Designing an antibody Fv against an Oscillospiraceae sporulation protein

The site on this Oscillospiraceae sporulation protein posed a problem of mixed chemistry. Its strands and loops placed hydrophobic side chains beside acidic and basic ones, and covering a nonpolar surface can also strip water from the charges next to it.

Target sequence: MNKRNKDGGGFLRDFDCRQPVIEFTGNRNAVIYGCKGVAEYGEDVIRVNTGSLIVSFFGKNLELKSLNTTTLEIGGFINDVQFTY

Starting Fv: VH: DVQLQESGPSLVKPSQTLSLTCSVTGDTIPVNLYSWIRKFPGNRLEYMGYVLGEVQTDYNPSLKSRISITRDTSKNQYYLDLNSVTTEDTATYYCANRGVRYWGQGTLVTVSA VL: DIVLTQSPATLSVTPGNSVSLSCRASQSIDDYLHWYQQKSHESPRLLIKYASQRESGIPSRFSGSGSGTDFTLSINSVETEDFGMYFCQQRLNLLGTFGGGTKLEIK

The predicted pose of the binder on its target:
Amino acid sequence: MNKRNKDGGGFLRDFDCRQPVIEFTGNRNAVIYGCKGVAEYGEDVIRVNTGSLIVSFFGKNLELKSLNTTTLEIGGFINDVQFTY
Amino acid sequence: DVQLQESGPSLVKPSQTLSLTCSVTGDTIPVNLYSWIRKFPGNRLEYMGYVLGEVQTDYNPSLKSRISITRDTSKNQYYLDLNSVTTEDTATYYCANRGVRYWGQGTLVTVSA
Amino acid sequence: DIVLTQSPATLSVTPGNSVSLSCRASQSIDDYLHWYQQKSHESPRLLIKYASQRESGIPSRFSGSGSGTDFTLSINSVETEDFGMYFCQQRLNLLGTFGGGTKLEIK
């Protein structure tokens, strides 16, 4: 997506709206925007497919608090986050 | 305690649809994973597919043309439909949740003329 | 597709002896390998998750090792209640495949 064609009056600058965004609230909650799906779902590990990479959450008592087609929310104790391709 | 119970017919004729229900009690997880697995005569296990929450469902590629897994959250029930069965679909069918940590007792379904 | 090959298909053992069961993956699955036990007329039971992490309530005589493509389930001092089927499962993604199983039986 390319929106870098207007300036000063009509449009915000271009965004790559296909990139995932991850928001943490401390180490107890994370929200992922732009996810493609869940690759693994356990109490110690949740792995999320974002299209360009896999985001792995490691910890204790992990669970999905919400899930829709583009966004998911993880709760629990998040100890580590890893990115793989 | 989480309890899963499979129910449905024990005998199905070839070419018909096999339909099973998994009834769940005690599940407190807001978004949970529900799976169907079967065990053939000769003790081989096959993961058939899953539903995760309301939006993510996937199936074993070998079954994809004839399987459907669905849910009714108001009844806390999960369903397996397998179309066009043959005698090779004779198996014990299990439902499971949470990365296959909790399993039902299983239900034997025989496909025979 | 990821194929898991378990060996041996049948393993006969005298109670008190130790055994090892093998699971080999057709491609690397890191440590995303789980082990299950199924006794006659029972549902499968998770023993080991992520190759080496024993599930709560599983006796310490069970242990798992390996990563990548080669995995081992070890049972020290087999007890009579341990006889039955053992399966490995890869869960690199949610559509995990099972190995063909190893039957552990009394010698």

All structures and outcomes here came from computation, and no affinity was measured. Binder residues are marked HC (heavy chain) or LC (light chain) and numbered sequentially along each chain; unmarked residues belong to the target. Each variant was made from the best design so far.

1. HC R98K changed a CDR-H3 arginine that lay against E43, formed a salt bridge with it and hydrogen-bonded to the L62 backbone. With this mutation, affinity for the target was predicted to stay about the same, and the starting design was retained. Lysine preserved the E43 contacts but lost the backbone bond, which apparently contributed little in this setting.

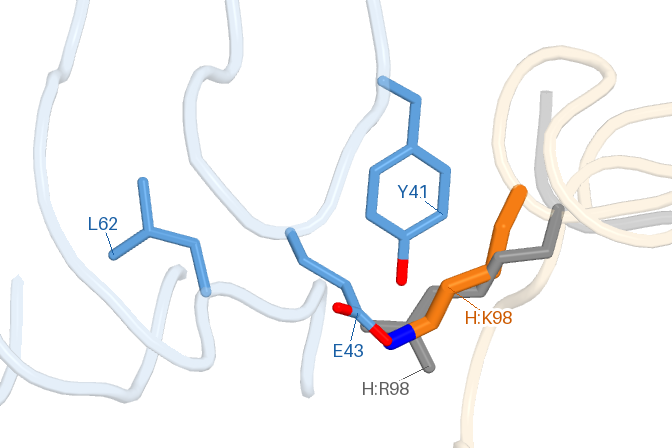
HC R98K, with the old side chain in gray, the new one in orange and target Y41, E43 and L62 in blue. The close-ups each come from a single predicted structure, whose polar contacts are dashed; a bond that most other predictions lack is treated as absent in the text.

2. HC P30W, HC N32F and LC L92I were made together. The proline had rested on K65, the asparagine had grazed Y41, and the leucine's backbone had hydrogen-bonded to R47. Binding was predicted to be far poorer, and the variant was dropped. It could not be placed reliably on the target. Bulky rings may have crowded CDR-H1, but no single mutation could be blamed.

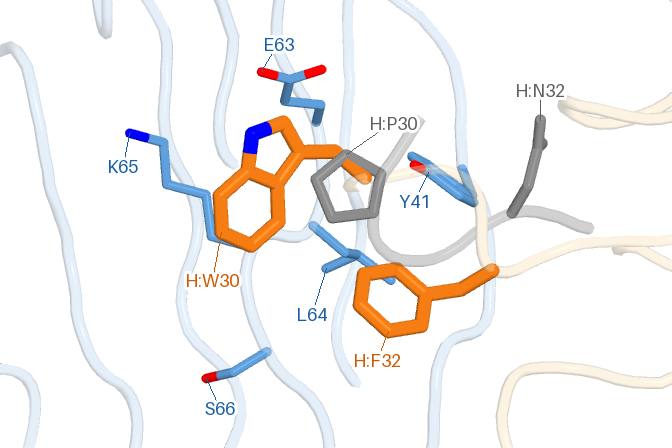
HC P30W and HC N32F with target Y41, E63, L64, K65 and S66.

3. LC N93F replaced a CDR-L3 asparagine in marginal contact with A39 and R47. Once it was made, the binder was expected to grip more loosely than the best design so far, so asparagine stayed. Phenylalanine only brushed A39, suggesting that the large nonpolar ring found little surface to bury against.

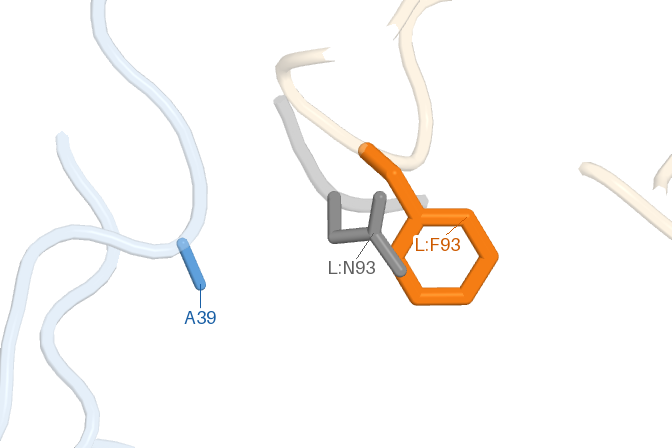
LC N93F beside target A39.

4. LC D31N neutralized a CDR-L1 aspartate that had no persistent contact with the target. Predicted affinity increased, and this variant became the best design so far. Asparagine made no lasting contact either, although HC L33 now packed against Y41 and LC Y50 stopped packing against E40. Removing a negative charge may have eased longer-range repulsion from E40, E43 and D44.

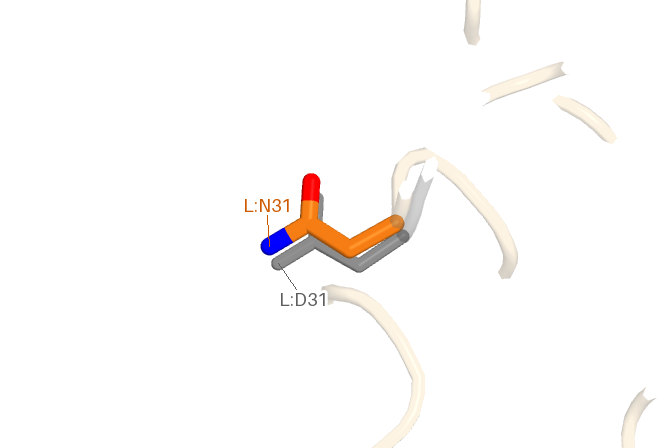
LC D31N, with no target residue near enough to be drawn.

5. HC V55I was combined with LC L92I and LC L94W. HC V55 had covered L67, N68 and T69, and LC L92 had made its backbone bond to R47. LC L94 had lain across V38, A39 and E40, with a backbone-to-backbone hydrogen bond to A39. Modelled binding was much poorer, and the mutations were discarded. No dependable binding geometry emerged. Tryptophan may have been too large for a position so close to the target strand, but it was not tested alone.

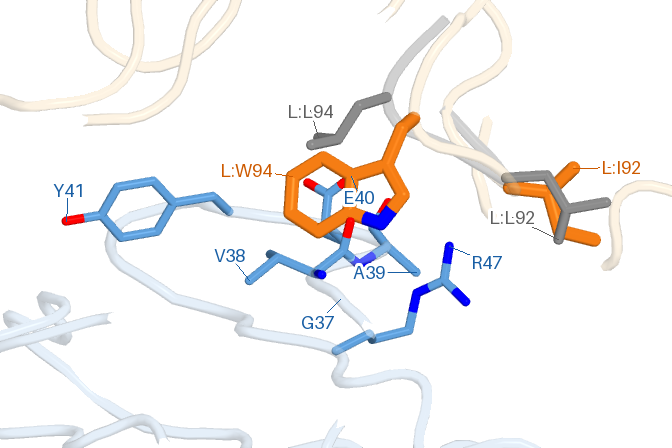
LC L94W and LC L92I, laid onto the earlier design's pose, with target V38, A39, E40 and R47.

6. HC N32Y altered a CDR-H1 asparagine that had no consistent target contact in the best design so far. The binder was predicted to hold the target far more loosely, and the mutation was rejected. The complex had no well-defined arrangement, as in variant 2, which also put a ring here. This position may have needed a small side chain to preserve the loop's shape.

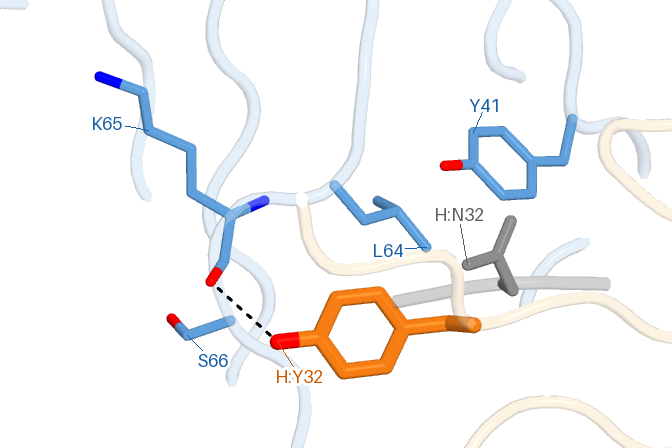
HC N32Y with target Y41, L64, K65 and S66.

7. HC P30W, HC V31H and LC R91Q came next. HC P30 had touched K65, while HC V31 had packed against L64, S66 and L67 and bonded through its backbone to Y41. LC R91 had made a salt bridge with E40 and a backbone hydrogen bond to R47. Computed affinity fell sharply, and nothing was kept. Tryptophan only skimmed the target, histidine kept the Y41 bond but shifted its packing to K65, and glutamine made no stable contact. HC L52 and HC V55 also came off L67. Lost hydrophobic packing and the lost salt bridge could both have contributed.

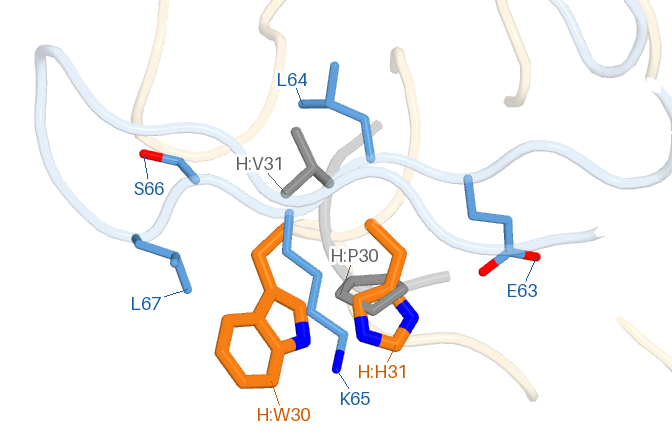
HC V31H and HC P30W along target E63 to L67.

8. HC P30F changed only the proline resting on K65. Binding was expected to be comparable, so proline was retained. Phenylalanine packed against the same lysine. A ring at this position was therefore tolerated, which hinted that the accompanying mutations mattered in variants 2 and 7, although tryptophan is larger still.

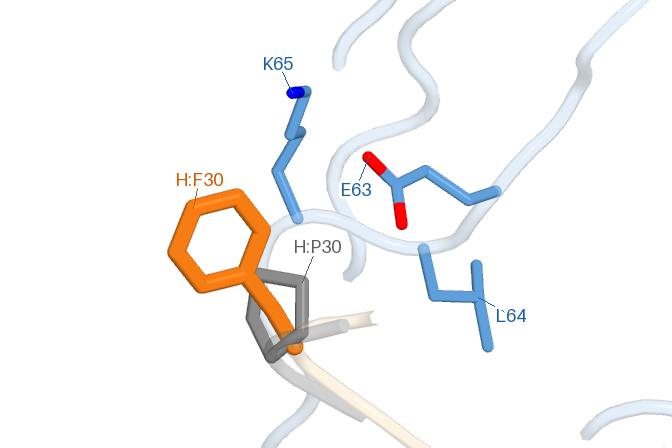
HC P30F with target E63, L64 and K65.

9. LC Y32R replaced a CDR-L1 tyrosine that leaned on R47. Once it was made, the binder was predicted to grip more tightly, and it became the best design so far. Arginine packed against E40 and formed a salt bridge with it, while LC R91 lost its own bridge to that residue. LC K49 switched from D44 to E43, and HC V31 gained a backbone bond with L64 as LC L94 lost its bond with A39. The rearranged pairing seemingly outweighed the cost of putting a positive charge near R47.

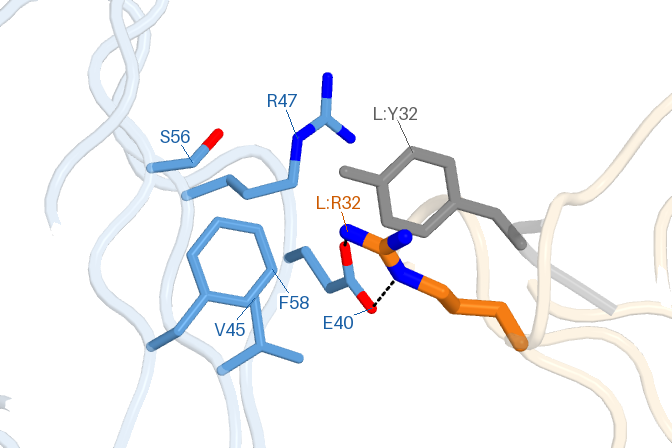
LC Y32R among target E40, V45, R47, S56 and F58.

10. LC Y50R changed a CDR-L2 tyrosine that covered D44 and V45 and hydrogen-bonded to the D44 backbone. Affinity was predicted to decrease, and tyrosine stayed. Arginine kept the V45 contact, and both it and LC K49 formed salt bridges with D44. However, LC Q53 lost its hydrogen bond to D44, and packing by HC R98 on E43 and LC R32 on E40 disappeared. Extra charge pairing apparently could not replace the fit of the ring.

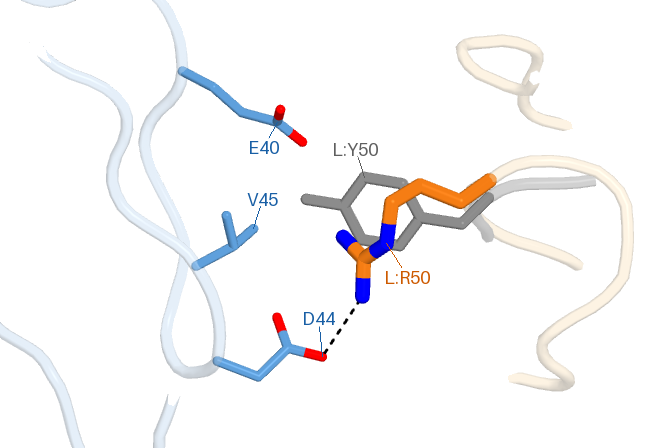
LC Y50R with target E40, D44 and V45, the old binder laid onto the new pose.

11. HC L52P was made with LC R91F and LC L92F. HC L52 had nestled among V38, Y41, L64 and L67, LC R91 had only grazed E40, and the LC L92 backbone had bonded to R47. Computed binding was far poorer, and the variant was set aside. Its position on the target was too uncertain to read contacts from. Proline could have removed hydrophobic packing and distorted CDR-H2, but the new CDR-L3 rings were also plausible causes.

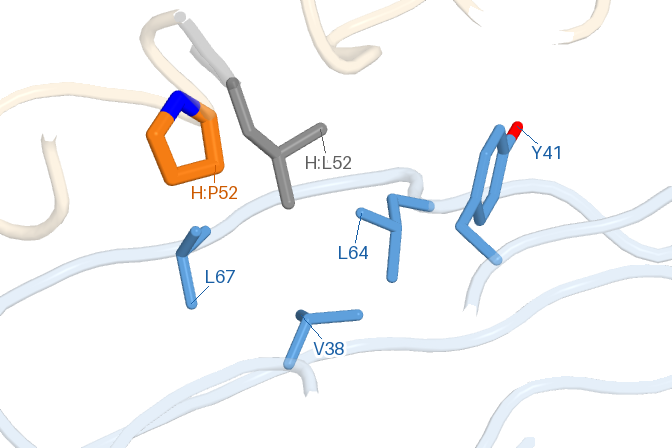
HC L52P with target V38, Y41, L64 and L67.

12. HC Q56L replaced a CDR-H2 glutamine that lay against G37 and V38 and hydrogen-bonded to the V38 backbone. The modelled grip was looser than that of the best design so far, so glutamine was kept. Leucine preserved the packing and reached L67, but its side chain could not make the hydrogen bond. Some contacts with L64 and E43 were lost elsewhere. The polar anchor was probably worth more than added nonpolar contact.

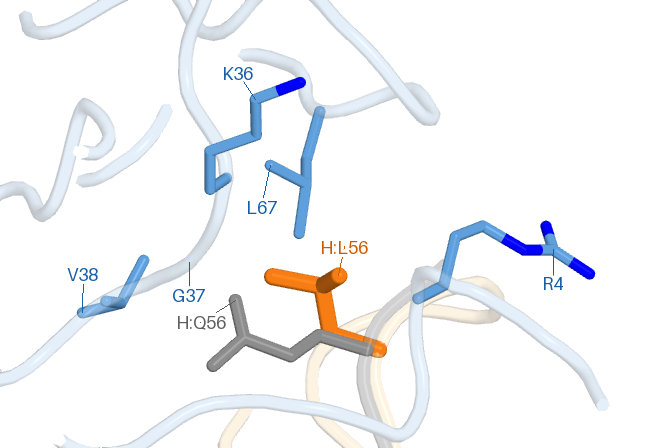
HC Q56L near target G37, V38 and L67, the old binder laid onto the new pose.

13. LC R32H exchanged the arginine that paired with E40 and sat close to R47. With this mutation, predicted affinity decreased, and arginine was retained. Histidine made only glancing contact with either residue, LC K49 moved back from E43 to D44, and LC Q53 lost its bond to D44. Being shorter and mostly neutral, histidine presumably could not sustain the salt bridge.

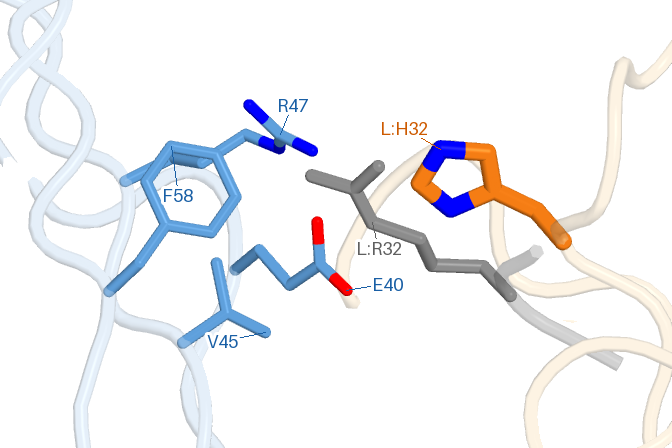
LC R32H with target E40, V45, R47 and F58.

14. HC L52F, HC Q56L and LC L92I were combined. The old residues had supplied, respectively, packing against V38, Y41, L64 and L67, a hydrogen bond to the V38 backbone, and a backbone bond to R47. Binding was expected to be much poorer, and none was carried forward. Phenylalanine lost L67, the bonds to V38 and R47 vanished, and HC V31 lost its bond to Y41. The drop exceeded that for HC Q56L alone, suggesting that one or both of the other mutations added harm.

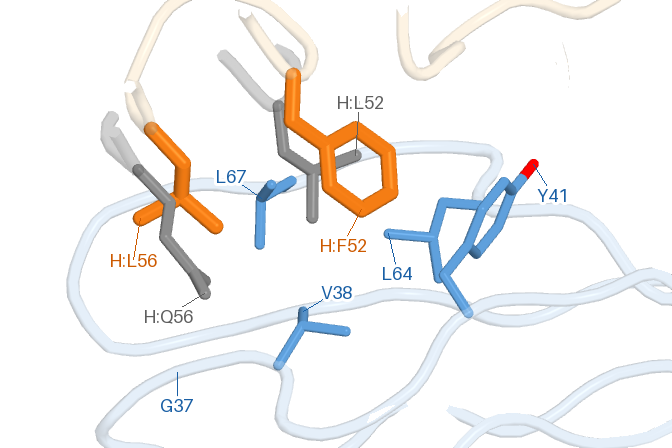
HC L52F and HC Q56L with target G37, V38, Y41, L64 and L67.

15. LC R32I put a branched nonpolar residue in place of the arginine bridging to E40. The binder was predicted to hold on less tightly, so arginine again stayed. Isoleucine scarcely reached E40 or R47, and neighboring contacts shifted much as they had with histidine. Together with the tyrosine and histidine results, this pointed to a preference for length and positive charge here.

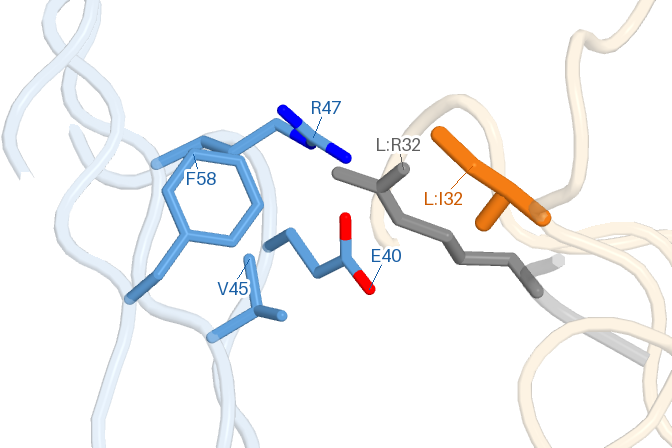
LC R32I with target E40, V45, R47 and F58.

16. HC L33R, HC V55W and HC R101K changed a leucine resting on Y41, a valine covering L67, N68 and T69, and an arginine paired with E43. Modelled affinity dropped steeply, and the variant was discarded. The new arginine traded packing on Y41 for a hydrogen bond to its backbone. Tryptophan kept the valine's contacts and bonded to the N68 backbone, and lysine kept the salt bridge. Lost Y41 packing and a lost bond between LC Q53 and D44 may have mattered, but the contacts did not explain so large a drop.

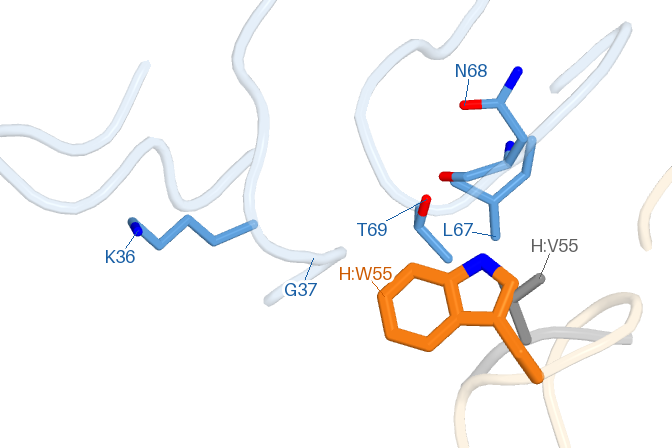
HC V55W with target K36, G37, L67, N68 and T69.

17. HC I29L, HC L33M and LC N93S were made together. HC I29 had lightly touched Y41 and E63, HC L33 had packed against Y41, and LC N93 had brushed A39. Binding was predicted to be better, and this became the best design so far. Methionine stayed on Y41, while the new leucine and serine remained peripheral. HC R98 gained packing on Y41 and a bond to the L62 backbone, whereas HC V31 lost its backbone bonds to Y41 and L64. Repacking around Y41 may have helped, but no mutation could be credited individually.

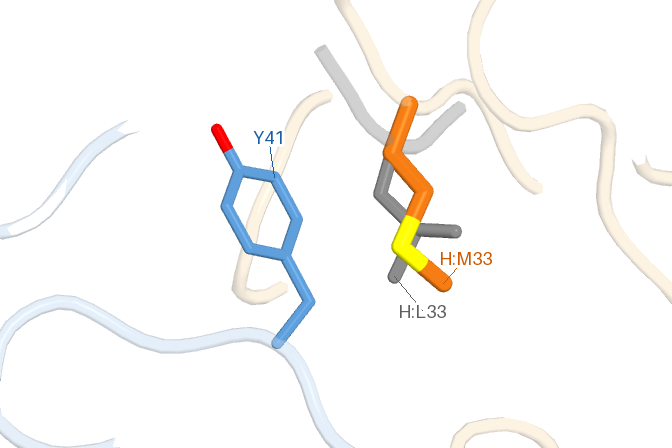
HC L33M beside target Y41.

18. HC T28S removed a methyl group from a CDR-H1 threonine with no sustained target contact. The binder was expected to grip about as tightly as the best design so far, and threonine was retained. Serine made no lasting contact either, consistent with a position outside the interface.

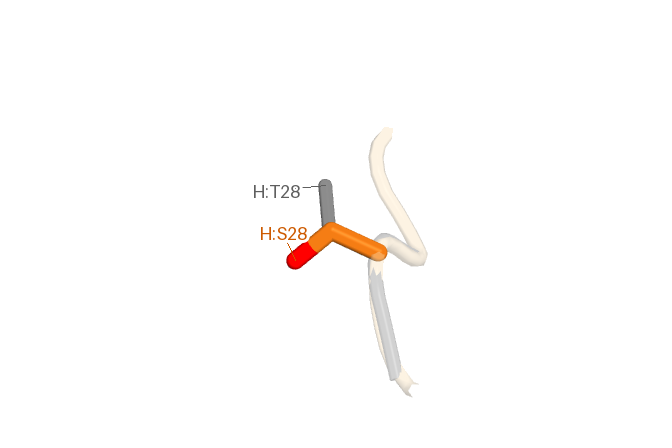
HC T28S, with no target residue close enough to be shown.

The best design overall was variant 17, which carried HC I29L, HC L33M, LC D31N, LC Y32R and LC N93S. It was predicted to bind far better than the starting Fv, and its interface was modelled with confidence.

Final Fv: VH: DVQLQESGPSLVKPSQTLSLTCSVTGDTLPVNMYSWIRKFPGNRLEYMGYVLGEVQTDYNPSLKSRISITRDTSKNQYYLDLNSVTTEDTATYYCANRGVRYWGQGTLVTVSA VL: DIVLTQSPATLSVTPGNSVSLSCRASQSIDNRLHWYQQKSHESPRLLIKYASQRESGIPSRFSGSGSGTDFTLSINSVETEDFGMYFCQQRLSLLGTFGGGTKLEIK

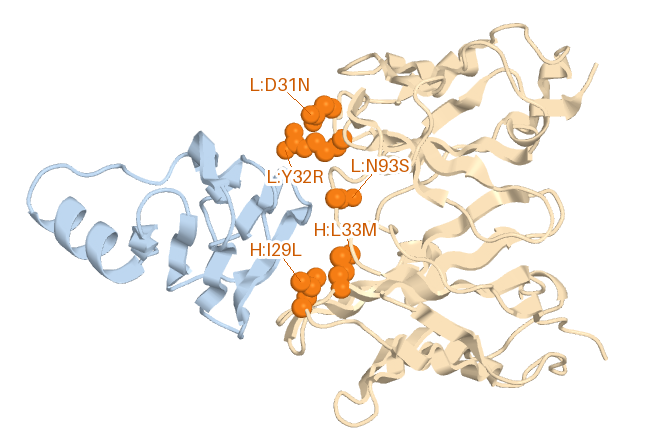
The whole final complex, with the target in pale blue, the binder in pale orange and side chains that differ from the start as orange spheres.

For the target's hydrophobic surface of V38, Y41, L64 and L67, the predictions favored moderately sized nonpolar side chains: HC V31, HC M33, HC L52, HC V55 and LC L94. Evidence for these came from contacts and combined mutations, so their individual size limits remained uncertain. Beside them, HC Q56 did better than leucine, probably because it could hydrogen-bond to the V38 backbone.

For the acidic residues, the predictions favored well-placed positive charge, with LC R32 reaching E40 and both LC K49 and HC R101 pairing with E43. Neutral LC N31 was preferred to aspartate. Around D44 and V45, they favored the ring and hydrogen bonding of LC Y50, supported by LC Q53, over another arginine. LC R91 and LC L92 added hydrogen bonds to Y41 and R47.

The changes to avoid, on these predictions, were aromatic rings at HC 32 or LC 93, shorter neutral side chains at LC 32, and trading an established hydrogen bond for extra charge at LC 50 or extra nonpolar surface at HC 56.